# Shaping a minibinder against ThiS

The target is the thiamine biosynthesis protein ThiS from Acidaminococcus.

Target sequence: MEIMVNGKACTLKEGATVTDALKALGAVPIYTAVEVDGRLVPKEDWDAMALKKDMRLEVVSFVGGG

Starting minibinder: NPGETAEDLINAMREAGRKLREGKISKEEYVRRFESILPRVAESRAMGPAEKLAAVEEILALFFSEVGGKDADEEDLKAYFMMLLRYYERRIL

The predicted pose of the binder on its target:
């Protein structure tokens, strides 16, 4: 399935979660916030929230990589 | 503790910042404490909505001031700030 992440197309497996998207991006979870379709997804929901085709994710990490 | 005031929670945030600067806690632990404090503002029964929003803004400003620096991307930090502010404004209304 295709989603938009920070304005760019990203292909993930069907049923992929927010956590799966963050792993694909190499995001450091502790320093990261995620909005899906304009609504923040709390970290405790990342593992359970399945993504759907054409969802728009905004992923922000406020500390540079480790 | 639903009895926590704005002062209680802002002071908890200031204490966490001081411990971080003194090297007593890690940056990861500081972020965890920050993330623990914000929901407590929304859940407090000692504050009205306007006081809650002011406390959220102050706690976010303290966080931004503390983690802003040489390695932080300023635009990313601003986006992070705004994401959280919008989220808590919706919860508190």
């Amino acid at each position: 399935m295709e989603i938009m992440v920070n304005g760019k197309a990203c292909t993930l497996k069907e049923g992929a979660t927010v956590t799966d998207a963050l792993k694909a991006l190499g995001a450091v979870p502790i320093y990261t916030a995620v909005e899906v379709d304009g609504r923040l997804v709390p970290k405790e929901d990342w593992d359970a929230m399945a993504l759907k085709k054409d969802m728009r994710l905004e992923v922000v990490s406020f500390v540079g990589g480790g | 503790n639903p009895g926590e005031t704005a002062e209680d929670l802002i002071n908890a945030m200031r204490e966490a910042g001081r411990k971080l600067r003194e090297g007593k806690i890690s940056k990861e632990e500081y972020v965890r404490r920050f993330e623990s404090i914000l929901p407590r503002v929304a859940e407090s029964r000692a504050m009205g909505p306007a006081e809650k929003l002011a406390a959220v803004e102050e706690i976010l400003a303290l966080f931004f001031s503390e983690v802003g620096g040489k390695d932080a991307d300023e635009e990313d930090l601003k986006a992070y700030f705004m994401m959280l502010l919008r989220y808590y404004e919706r919860r508190i209304l």

All structures and binding outcomes here are computed predictions, with no experiments behind them.

## Helix 4 and the target's strands

The first trial makes the mutation Y80F in the binder's helix 4, and computed binding holds steady. Both rings rest against the target's A33 and F62, so the tyrosine hydroxyl appears to add little. The starting design remains the baseline, the best design so far, on which each new trial is built.

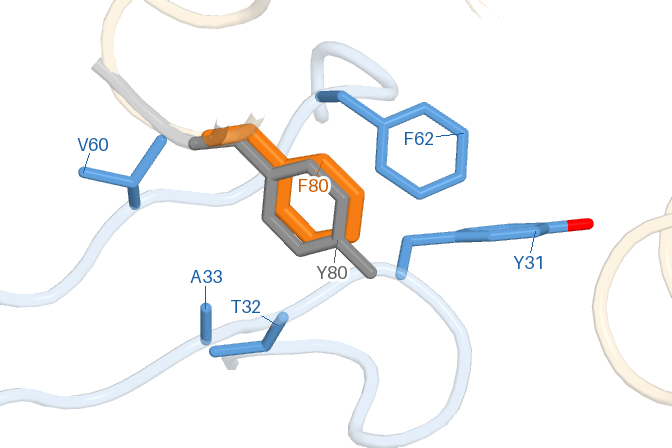
Y80F, with the old side chain in gray, the new one in orange and target residues, including A33 and F62, in blue. These views use one predicted model apiece and draw its polar contacts as dashes; the text follows the consensus of the predictions, so the two can differ.

With Y87K, farther along the same helix, computed binding goes down. The tyrosine lies against the target's L40 and P42, whereas lysine only grazes L40. Contacts also shift elsewhere: binder V31 loses target Y31, for example, while binder D73 gains a backbone hydrogen bond to target F62. A flexible, charged chain is probably a poor substitute for a broad ring on this nonpolar patch, and Y87 stays.

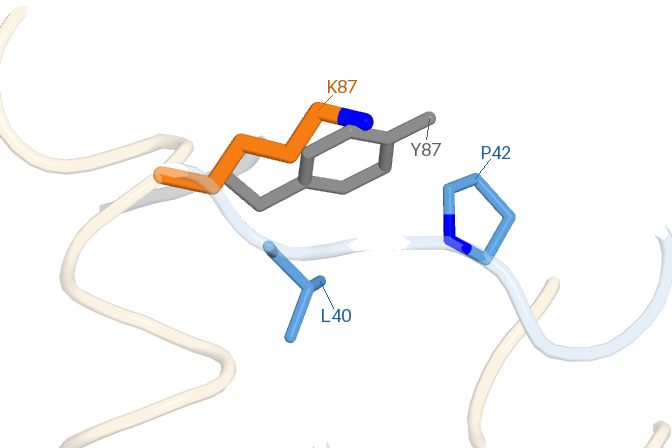
Y87K beside the target's L40 and P42.

Next comes D76N, also in helix 4, and computed binding goes up. The aspartate only brushes the target's V60, S61 and F62. Asparagine settles against V60 and S61 and forms a hydrogen bond to the S61 backbone, plausibly because its amide can donate a hydrogen bond where a carboxylate cannot. Binder R90 also gains a hydrogen bond to the backbone of target G38. D76N joins the baseline.

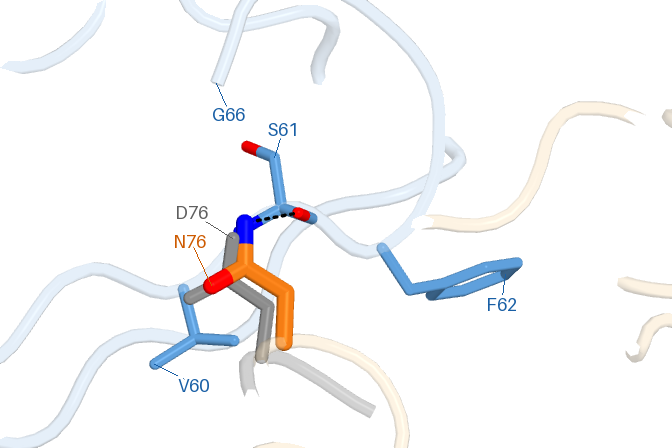
D76N with the target's V60, S61 and F62.

Y80M leaves computed binding about where it was. Methionine keeps the tyrosine's contacts with target T32, A33 and F62 and reaches V60 and S61 too, but binder N76 and A79 lose their hold on V60. The gains and losses may cancel, and the baseline keeps Y80.

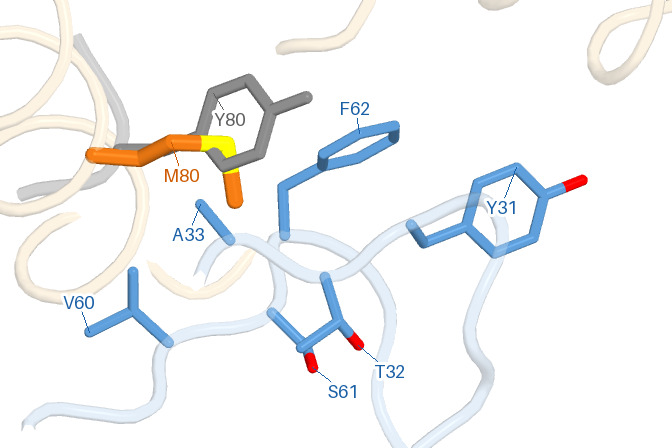
Y80M among the target's T32, A33, V60, S61 and F62.

Y87I sends computed binding far down. The baseline tyrosine covers target L40, but the variant cannot be placed reliably on the target, so there are no new contacts to compare. Taken with Y87K, this suggests that the position needs the reach or flat shape of the ring, and that being hydrophobic is not enough. The mutation is dropped.

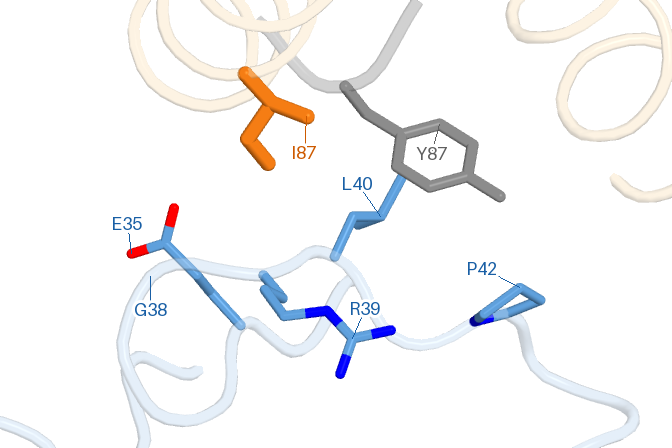
Y87I near the target's R39, L40 and P42.

With M83R, one helical turn away, computed binding goes down sharply. Methionine lies across the target's A33, E35, E58 and V60, while the arginine variant yields no trustworthy complex. The two glutamates might seem to invite a positive charge, but a bulky, strongly hydrated group probably fits badly against the alanine and valine. M83 stays.

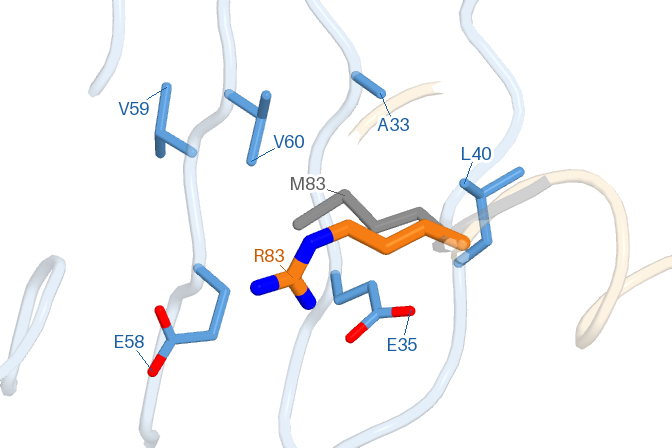
M83R with the target's A33, E35, E58 and V60.

## Side chains along helices 2 and 4

K27L changes the binder's helix 2, and computed binding goes up. Both side chains touch target Y31, so the partner is the same. Leucine likely gives that aromatic ring a better nonpolar surface without bringing a charge to the interface. The mutation is carried forward alongside D76N.

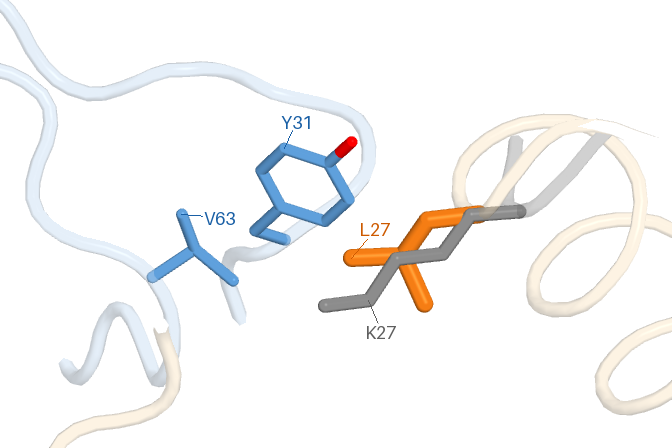
K27L beside the target's Y31 and V63.

Back in helix 4, A79K makes little difference to computed binding. Lysine meets target V60 just as alanine does, presumably through its hydrocarbon stem, while binder M83 loses contact with target A33. There seems to be room for a longer side chain but no benefit from this one, so A79 remains.

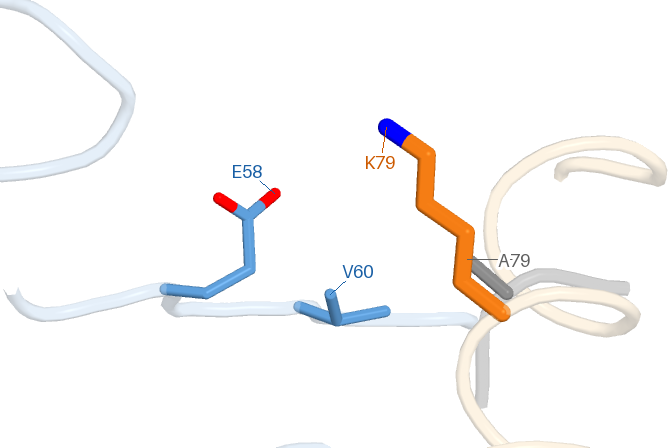
A79K near the target's E58 and V60.

Computed binding goes down with E35Y in the binder's helix 2. The glutamate forms a salt bridge with target K43. Tyrosine still touches K43, and adds contact with target I30 and a hydrogen bond to the backbone of target T32, but it cannot pair with the charge. That pairing seems to be worth more than the added contacts, and the binder keeps E35.

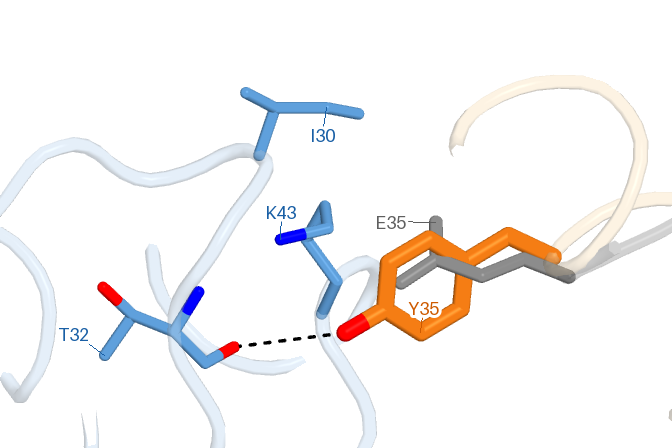
Binder mutation E35Y with the target's I30, T32 and K43.

## The binder's loop and the scaffold behind the interface

I10V, in helix 1, leaves computed binding essentially unchanged. Neither residue makes lasting contact with the target, and the binder appears to tolerate losing one carbon here. The baseline stays as it is.

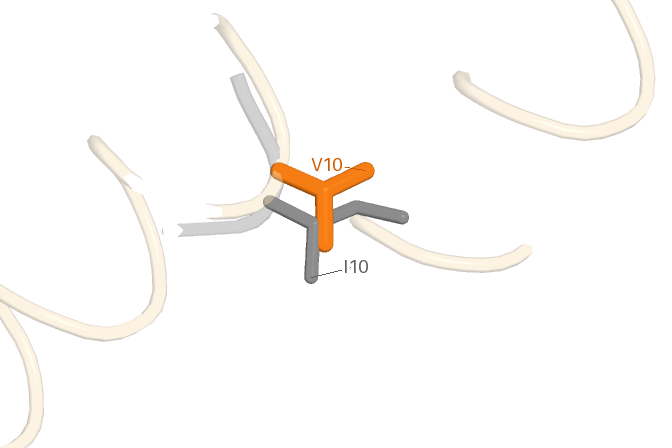
I10V, with no target residue near enough to draw.

In the loop between helices 3 and 4, D71I keeps computed binding level. Aspartate skims the target's F62 and V63, and isoleucine skims only V63. The position is probably too peripheral for a hydrophobic side chain to bury much surface, and the mutation is not kept.

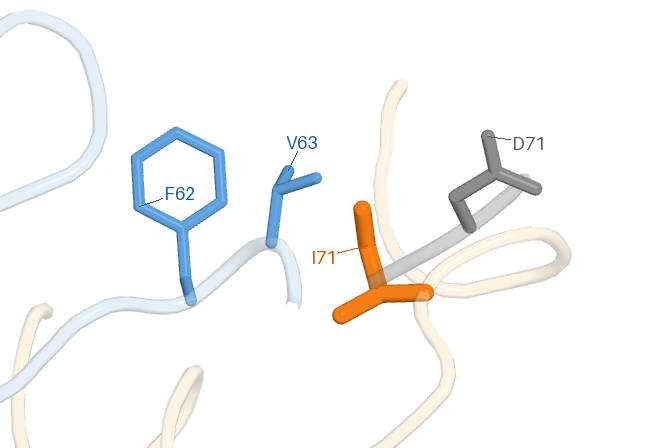
D71I near the target's F62 and V63.

One residue along, A72D brings computed binding down. Alanine nestles against target F62, while aspartate has no stable contact with the target. Binder D73 also loses its backbone-to-backbone hydrogen bond with F62. A charge beside that nonpolar ring may draw the loop away, costing both interactions. A72 is retained.

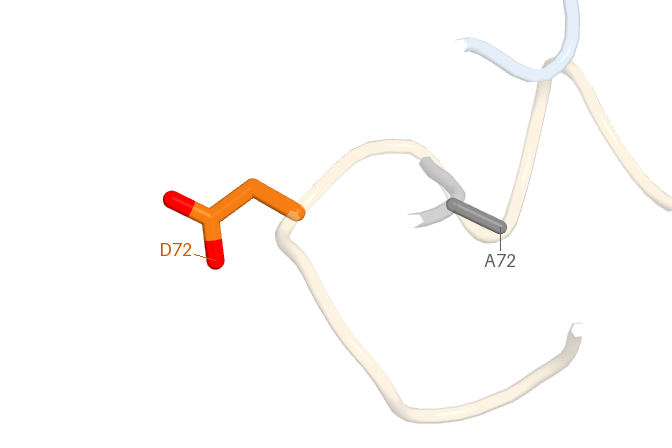
A72D, with the old binder laid onto the new pose and no target residue close enough to show.

With G68V in helix 3, computed binding goes up. Neither glycine nor valine has a steady partner on the target, but binder L84 gains contact with target L40. The effect is probably indirect: replacing a flexible glycine may firm up the binder or adjust how its helices sit together. G68V enters the baseline.

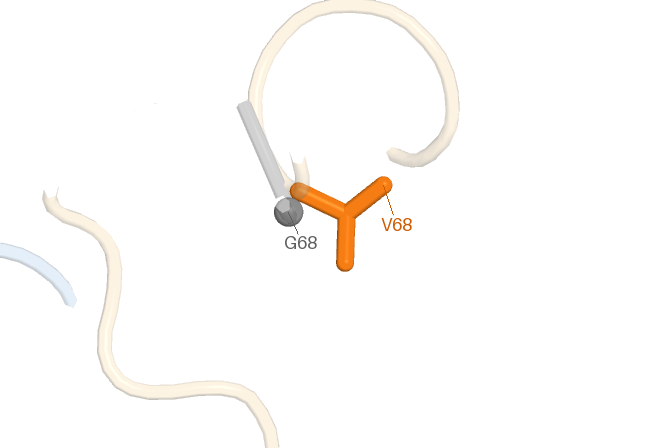
G68V, with no target residue within drawing range.

F81L, in helix 4, moves computed binding up. This position does not engage the target before or after, and the one change at the interface is that binder N76 sits less snugly against target S61. The contacts do not explain the gain, though a better fit inside the binder is possible. The mutation is kept.

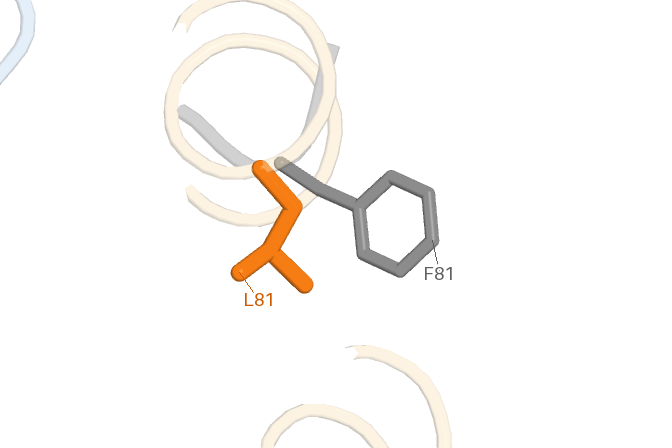
F81L, with no target residue close enough to appear.

## Around the target's F62 and I30

A72L returns to the binder's loop, and computed binding stays about the same. Leucine, like alanine, rests on target F62. Binder D73 and N76 gain packing against target F62 and S61 respectively, while binder E28 loses target Y31 and binder V67 loses F62. Since a larger side chain is tolerated, the trouble with A72D was more likely charge than size. The baseline keeps alanine.

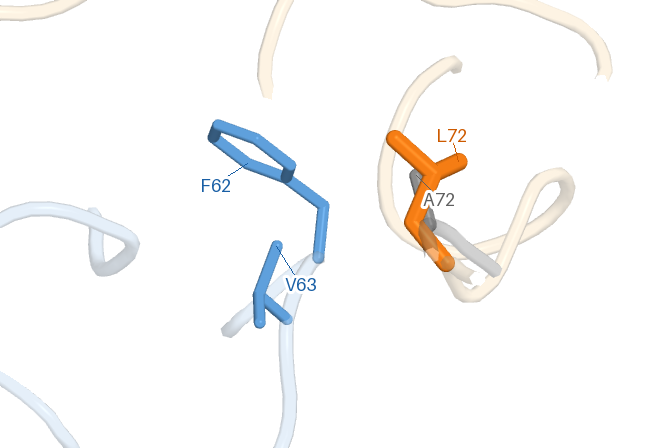
A72L beside the target's F62 and V63.

R32M, in helix 2, has no clear effect on computed binding. Methionine makes fuller contact with target I30 than arginine does, but binder R90 loses its hydrogen bond to the backbone of target G38. One change may offset the other, and R32 stays.

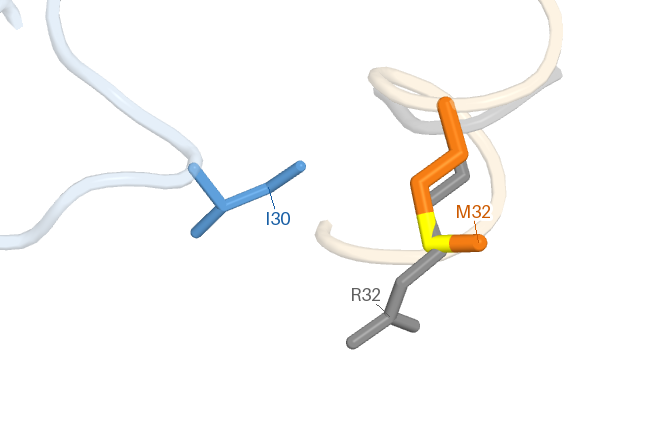
R32M next to the target's I30.

## What ThiS wants from a binder

The best design overall carries K27L/G68V/D76N/F81L. Its computed binding is far above that of the start, and its interface is predicted with confidence.

Final sequence: NPGETAEDLINAMREAGRKLREGKISLEEYVRRFESILPRVAESRAMGPAEKLAAVEEILALFFSEVVGKDADEENLKAYLMMLLRYYERRIL

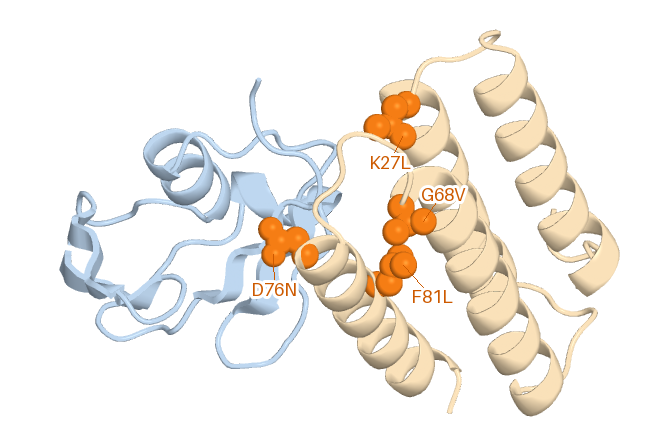
The whole final complex, with ThiS in pale blue, the binder in pale orange and the side chains that differ from the start as orange spheres.

The predictions favor a binder that lays helix 4 across the target's strands and neighboring loops. Methionine at binder position 83 spans target A33, E35, E58 and V60, and tyrosine at 87 covers target L40. The largest losses come from mutations at these two positions. Position 76 does better with a neutral amide that hydrogen bonds to the backbone of target S61, while position 80 accepts tyrosine, phenylalanine or methionine. Binder R86 pairs with target E35 and binder R90 bonds to the backbone of target G38, although no trial tests either arginine.

Around the target's aromatic residues, the predictions favor nonpolar company. Leucine at binder position 27 suits target Y31. Target F62 is surrounded by binder F63, V67, A72, L77 and Y80, with leucine also acceptable at 72, and its backbone pairs with that of binder D73. Opposite target K43, the preferred residue is a salt-bridging glutamate at binder position 35. Behind the interface, valine at 68 and leucine at 81 raise computed binding without steady target contacts of their own.

The changes to avoid, by these predictions, are arginine at binder position 83, lysine or isoleucine in place of the ring at 87, aspartate at 72, and trading the salt bridge at 35 for the extra contacts of a tyrosine.